# Design review: a nanobody against Myxococcus xanthus Protein U

Target, Protein U (possibly a single domain of it): ATATANLNVTANVGGACSIGSGAGGGTLNFGTYDPVVVNSALGVDLFGTGSLSVQCTLLSTAVITLGQGLYPAAGSTAAVPLRRMRNAASTDYLSYFLYMDVTRLIAWGNTSGTGLPFLGLGLPVPVQVYGTVPRGQNVPSGTYNDTVVATITF

Starting nanobody (VHH): QLQLVESGGGLVQAGGSLRLSCTASGSFYMMGWFRQGPGKEREFVAVINGAQGFTYYVDSVKGRFTISRDNAKNTLYLQMNSLKSEDTAVYYCAALVRKGEVKSYWGKGTRVTVSS

Folding the sequences together gives this model.
Amino acid sequence: ATATANLNVTANVGGACSIGSGAGGGTLNFGTYDPVVVNSALGVDLFGTGSLSVQCTLLSTAVITLGQGLYPAAGSTAAVPLRRMRNAASTDYLSYFLYMDVTRLIAWGNTSGTGLPFLGLGLPVPVQVYGTVPRGQNVPSGTYNDTVVATITF
Amino acid sequence: QLQLVESGGGLVQAGGSLRLSCTASGSFYMMGWFRQGPGKEREFVAVINGAQGFTYYVDSVKGRFTISRDNAKNTLYLQMNSLKSEDTAVYYCAALVRKGEVKSYWGKGTRVTVSS
């Protein structure tokens, strides 16, 4: 004869996300801005692309937001950032934009309504940051930098 | 009201091909295919992030399945080639939208059976 009993085994899996730099530290390098010829008022915009690494629990939903940066222009808001890079040697600024789409039509903001929606796949996913430095900015030579905080809310 | 309607499932022999379709109107941040085999958990198959210009595949289908979208027809496709018995599952279409809040929407599924 045999006797049996059931053992109930349970666990809880909470929704979770992580966000980090891509393999190169999440750098967006625009390269060289030429205010005289190539990126002059009569020239073209300068484009760049950065990458983030995002992982969320399978099927969880989230929003990825980008901060206003270290040197926002007057009138900048979380919803409508006016981002600038700063010359390393001076108080000169170079305005730039960040977009969530490859066609650079949808600005990437720092609110739930202006961030990028994301669906968790259970594995790390690269997320692209599309950048534009508008033509026609008359700025001194030098290296221009900014830092933008990426936040994932879930 | 958003509706996702899958079609194209059926019975196919191993090594065969099927093309799944999912009709969904509107703008979506992510769309894709998930599947649930008999007695198994739902799993990721393939996803398009159109705004980002990326597609993602689970390793077991890379090189065999191709996801695509025809925006003019509001249709998401999954071309499934070199089908294997382990591909037998109910296939679900899903889409991620922002409608006030961020939400995912799911179809009712289309059954794919791969016989040996």

The site is mostly strand surface, with a hydrophobic stretch from target Leu116 to Leu119 and loops around target Met100 and Gly113. Numbering is sequential along each chain and follows no antibody scheme. All structures and binding effects here are computed predictions, with no experimental measurement behind them. Each variant is compared with the reference, the best design so far, and every mutation is in the binder.

## 1. p.Val47Gln + p.Tyr56Gln

Binder Val47 and Tyr56 both rest on target Leu121, and the tyrosine also touches Val125 and hydrogen-bonds to the Pro126 backbone. Computed binding goes down, so the starting design remains the reference. Gln47 still meets target Leu121, while Gln56 keeps Val125, loses Leu121 and bonds to the Pro124 backbone instead. Polar amides probably cover this hydrophobic patch less well, though neither mutation is tested alone.

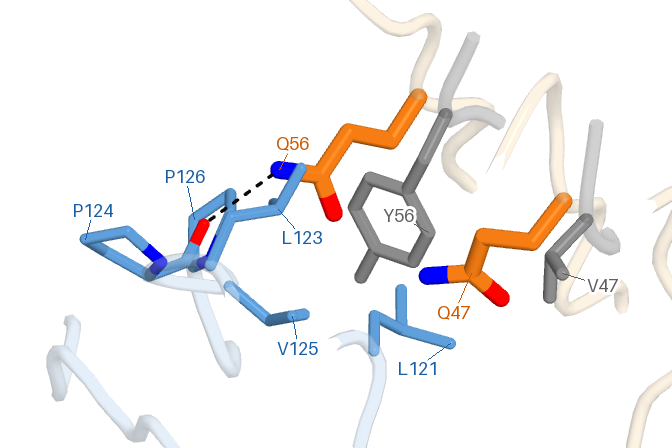
p.Val47Gln + p.Tyr56Gln, with old side chains gray, new ones orange, and target Leu121, Pro124, Val125 and Pro126 blue. These views use one predicted model apiece and draw its polar contacts as dashes; a bond that most other predictions lack is treated as absent in the text.

## 2. p.Tyr29Trp

Binder Tyr29 touches only target Pro117. The mutation is predicted to be helpful and joins the reference. Trp29 keeps that contact and extends to target Met100, Ile106 and Leu116. The larger indole ring appears to span hydrophobic surface beyond the tyrosine's reach.

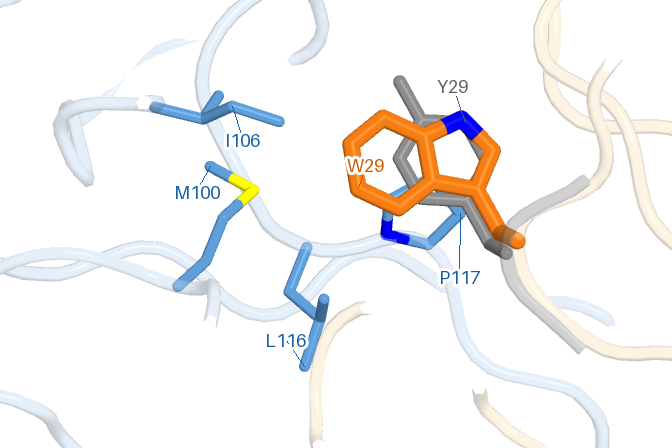
p.Tyr29Trp beside target Met100, Ile106, Leu116 and Pro117.

## 3. p.Trp29Phe + p.Ser104Leu

Binder Trp29 covers target Met100, Ile106, Leu116 and Pro117, while binder Ser104 grazes target Thr61 and Leu119. Computed binding holds about level, and the reference stands. Phe29 retains only target Pro117, and Leu104 settles against target Leu119. The leucine's packing may offset the smaller ring.

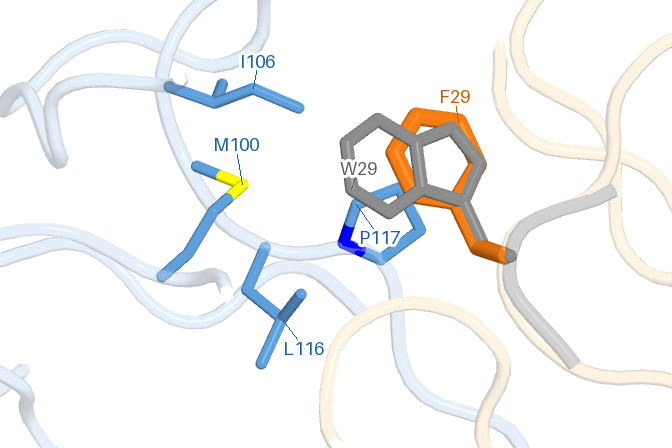
p.Trp29Phe beside target Met100, Ile106, Leu116 and Pro117.

## 4. p.Met30Trp + p.Ser104Leu

Binder Met30 lies against target Phe118 and Leu119, and binder Ser104 hardly reaches target Thr61 and Leu119. Computed binding goes up slightly, and both mutations are carried forward. Trp30 keeps the methionine's partners and adds a hydrogen bond to the target Pro117 backbone, while Leu104 contacts target Leu119. The small gain could come from either mutation or both.

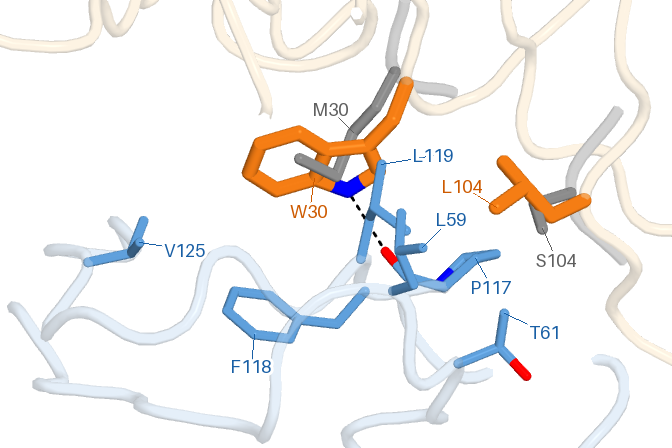
p.Met30Trp + p.Ser104Leu around target Thr61, Pro117, Phe118 and Leu119.

## 5. p.Ala51Tyr

Binder Ala51 sits against target Asp101 and shares a backbone hydrogen bond with target Val102. Tyrosine here is predicted to be harmful and is not kept. It preserves both interactions and also reaches target Leu116, so the contacts do not explain the drop. A bulky ring may be awkward where the backbones run so close.

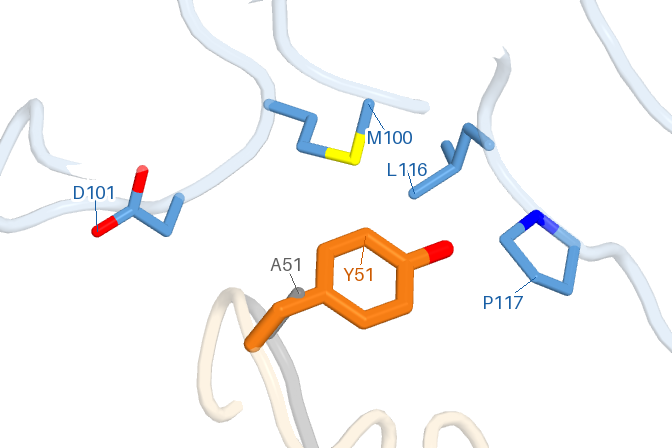
p.Ala51Tyr near target Met100, Asp101 and Leu116.

## 6. p.Trp30Leu

Binder Trp30 bonds to the target Pro117 backbone and covers Phe118 and Leu119. The swap is predicted to be harmless, but the reference keeps tryptophan. Leu30 touches only target Leu119, while binder Gln52 picks up target Leu116 and Val127. The indole's hydrogen bond seems dispensable in this background.

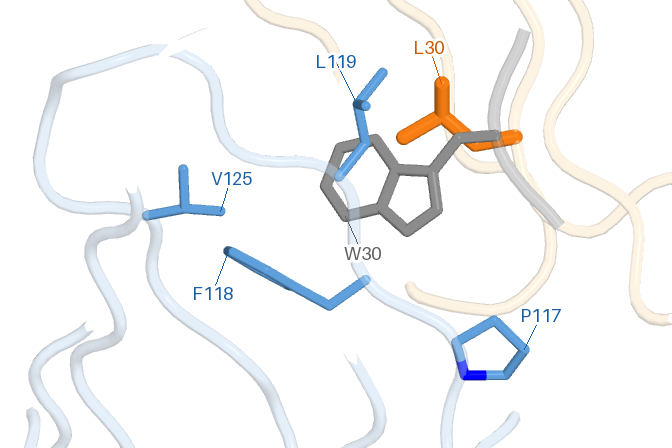
p.Trp30Leu against target Pro117, Phe118 and Leu119.

## 7. p.Leu96His + p.Arg98Gln

Binder Leu96 nestles among target Thr61, Pro117, Phe118 and Leu119. Binder Arg98 hydrogen-bonds to the backbone of target Ser112, Gly113 and Gly115, and leans on Gly113 and Pro117. Computed binding goes down sharply, and the pair is dropped.

The variant cannot be placed reliably on the target, so its contacts are unknown. Histidine plausibly brings polarity into a hydrophobic center, and glutamine lacks arginine's reach and array of hydrogen-bond donors. Their shares of the loss cannot be separated.

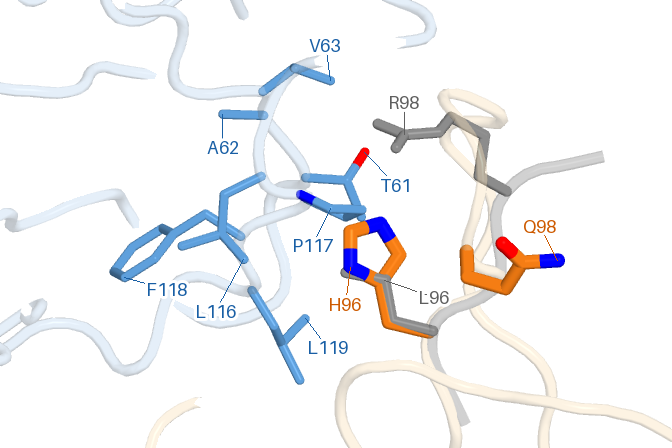
p.Leu96His + p.Arg98Gln with target Thr61, Pro117, Phe118 and Leu119.

## 8. p.Trp29Phe + p.Phe54Gln

Binder Trp29 spans target Met100, Ile106, Leu116 and Pro117, and binder Phe54 rests on target Gln128. Together the mutations are predicted to be harmless, leaving the reference as it is. Phe29 reaches only target Pro117, Gln54 stays on target Gln128, and binder Tyr56 gains packing with target Pro126. A small loss and a small gain may be cancelling.

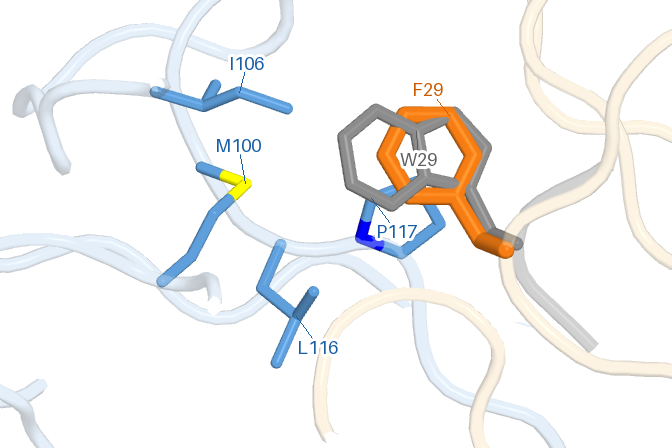
p.Trp29Phe with target Met100, Ile106, Leu116 and Pro117.

## 9. p.Trp29Tyr + p.Trp30Leu

The binder's adjacent tryptophans cover target Met100, Ile106 and Leu116 through Leu119. Replacing both sends computed binding down, so they stay. Tyr29 holds only target Pro117, and Leu30 only target Leu119. Since p.Trp30Leu alone makes little difference, position 29 is the likelier cause.

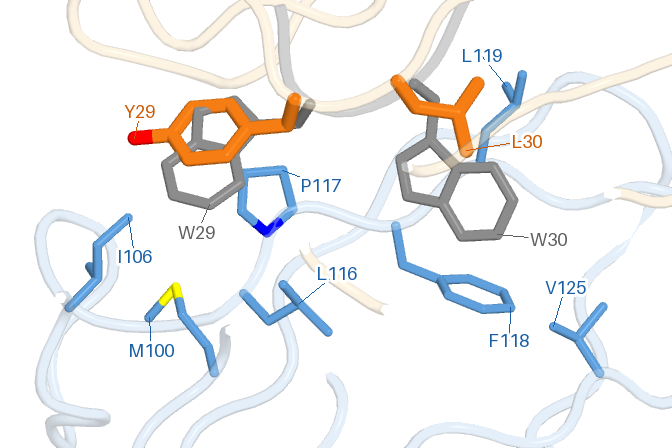
p.Trp29Tyr + p.Trp30Leu over target Met100, Ile106 and Leu116 through Leu119.

## 10. p.Ala51Val + p.Phe54Gln

Binder Ala51 meets target Asp101 and Val102, and binder Phe54 meets target Gln128. Computed binding is essentially unchanged, and neither mutation is adopted. Val51 preserves the alanine's interactions, while Gln54 only brushes target Pro126 through Gln128. This suggests that the ring at position 54 contributes little.

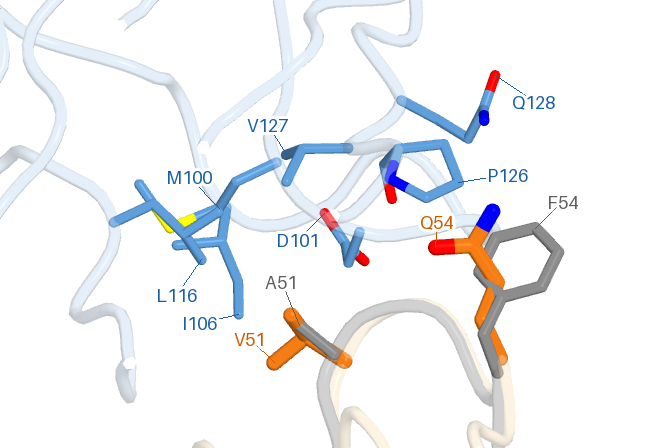
p.Ala51Val + p.Phe54Gln near target Asp101, Pro126, Val127 and Gln128.

## 11. p.Trp29Ser

Binder Trp29 bridges from target Pro117 to Met100, Ile106 and Leu116. Serine is predicted to be harmful, and the reference is unaltered. Ser29 contacts target Pro117 alone, its short polar side chain presumably leaving the rest of the patch uncovered.

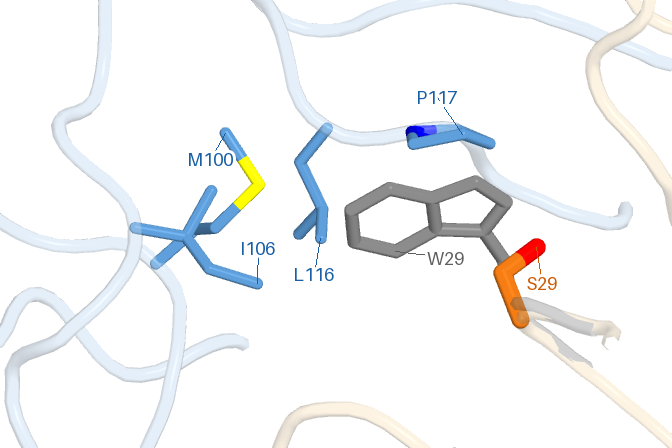
p.Trp29Ser facing target Met100, Ile106, Leu116 and Pro117.

## 12. p.Gln52Trp

Binder Gln52 hydrogen-bonds to the backbone of target Met100 and Gln128 and lies against Gln128 and Tyr130. With tryptophan, computed binding goes down, so glutamine remains. Trp52 touches target Leu116, Val127, Gln128 and Tyr130 and bonds to the Pro126 backbone. However, the original hydrogen bonds vanish, and binder Ala51 loses target Asp101. Wider packing apparently cannot replace a well-placed amide.

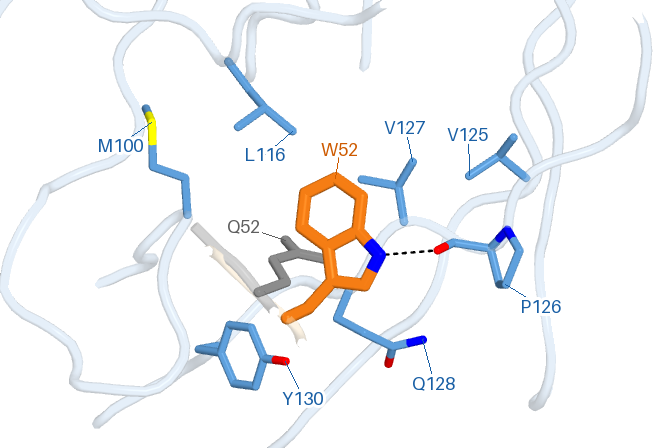
p.Gln52Trp among target Met100, Leu116, Pro126, Gln128 and Tyr130.

## 13. p.Trp29Phe

This time phenylalanine is the sole change, replacing the indole that lies on target Met100, Ile106, Leu116 and Pro117. Computed binding goes down slightly, and Trp29 is retained. Phe29 again keeps only target Pro117. The accompanying mutations in variants 3 and 8 may have masked this small cost.

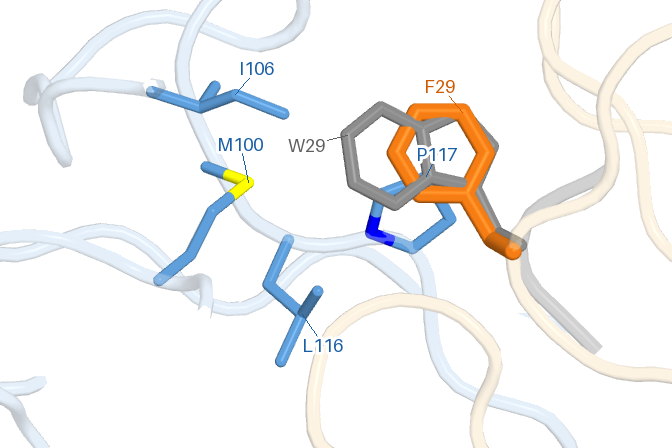
p.Trp29Phe next to target Met100, Ile106, Leu116 and Pro117.

## 14. p.Phe54Ser

Binder Phe54 leans on target Gln128. Computed binding goes up, and Ser54 enters the reference. The serine makes no lasting contact with the target, so no new interaction accounts for the gain. A small polar residue may suit this edge better than a hydrophobic ring against a polar side chain.

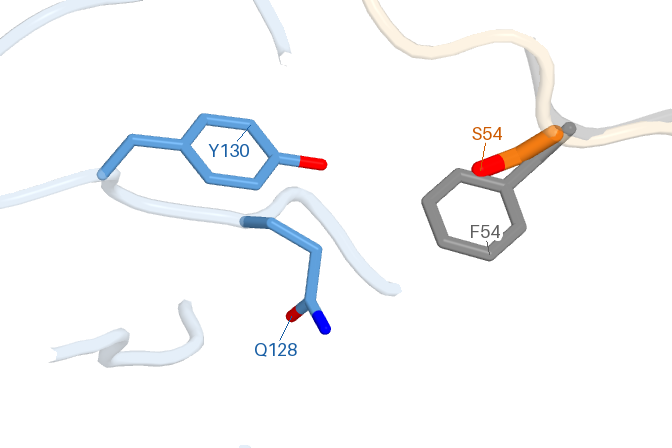
p.Phe54Ser near target Gln128 and Tyr130.

## 15. p.Trp29Tyr + p.Trp30Leu

Now alongside binder Ser54, this pair again removes the tryptophans covering target Met100, Ile106 and Leu116 through Leu119. It is predicted to be very harmful and is discarded. Tyr29 keeps just target Pro117, and Leu30 just target Leu119, without the backbone hydrogen bond. Lost hydrophobic coverage is the likely cause, though the contacts do not clearly explain why the drop exceeds that of variant 9.

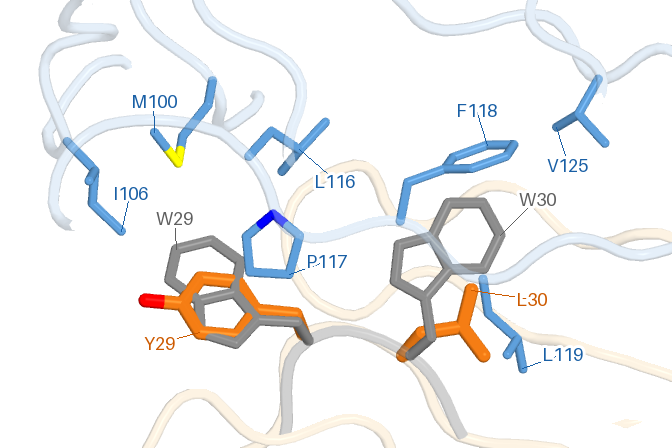
p.Trp29Tyr + p.Trp30Leu with target Met100, Ile106 and Leu116 through Leu119.

## 16. p.Ala51Val

Binder Ala51 touches target Asp101 and pairs with the backbone of target Val102. Valine is predicted to be harmless but is not carried forward. Val51 keeps the packing and loses the hydrogen bond, while binder Phe44 gains target Leu58. The position seems to tolerate a modest increase in size.

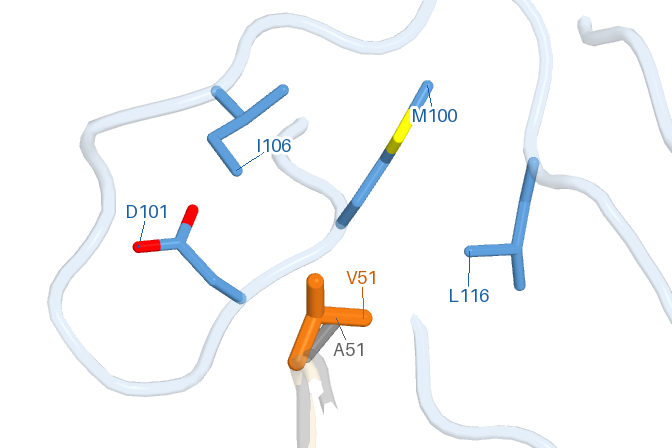
p.Ala51Val beside target Met100, Asp101, Ile106 and Leu116.

## 17. p.Trp29Tyr

Binder Trp29, lying across target Met100, Ile106, Leu116 and Pro117, reverts to its starting residue. Computed binding goes down, and the reference holds. Tyr29 reaches only target Pro117, mirroring variant 2. The loss is milder than in variant 15, which suggests that binder Trp30 matters more once its neighbor is weakened.

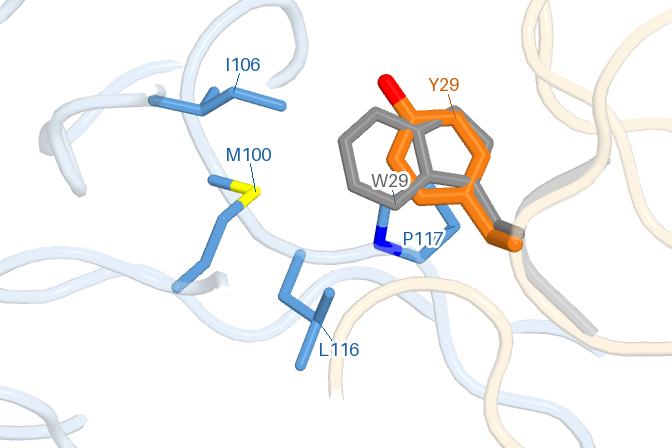
p.Trp29Tyr against target Met100, Ile106, Leu116 and Pro117.

## The resulting design

Variant 14 is the best overall, carrying p.Tyr29Trp + p.Met30Trp + p.Phe54Ser + p.Ser104Leu. Its computed binding is far above that of the starting design, and its interface is predicted with confidence.

Final sequence: QLQLVESGGGLVQAGGSLRLSCTASGSFWWMGWFRQGPGKEREFVAVINGAQGSTYYVDSVKGRFTISRDNAKNTLYLQMNSLKSEDTAVYYCAALVRKGEVKLYWGKGTRVTVSS

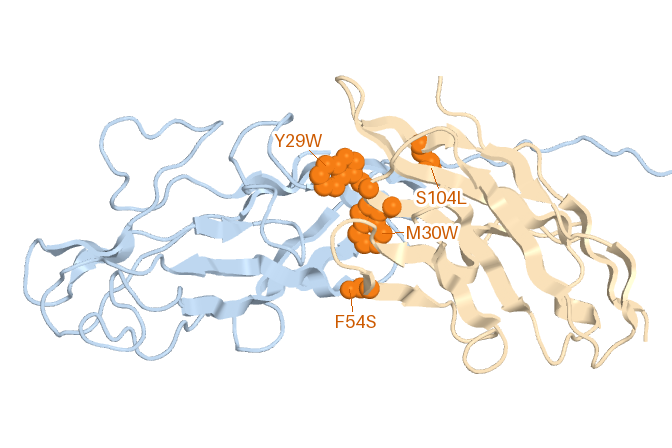
The whole final complex, with the target pale blue, the binder pale orange and side chains that differ from the start as orange spheres.

## What this target wants from a binder

The predictions favor broad hydrophobic coverage of target Leu116 through Leu119, flanked by hydrogen bonds to the target backbone. Tryptophan is preferred at binder position 29, where no other residue tried reaches target Met100, Ile106 and Leu116. Binder Trp30 and Leu104 give a slight predicted gain as a pair, and leucine at 30 is tolerated when Trp29 is present.

They also favor keeping binder Leu96 in the hydrophobic center, Arg98 on the target's Ser112 to Gly115 loop, and Val47 and Tyr56 over target Leu121, although these are tested only in pairs. Binder position 52 does better with glutamine's amide, 51 with a small side chain such as alanine or valine, and 54 with serine. Binder Phe34, Phe44, Val102 and Trp106 add packing whose value is untested.

On these predictions, avoid shrinking binder position 29, making the 47/56 pair polar, replacing Leu96 and Arg98 together, or putting a large aromatic at 51 or 52, even when it touches more of the target.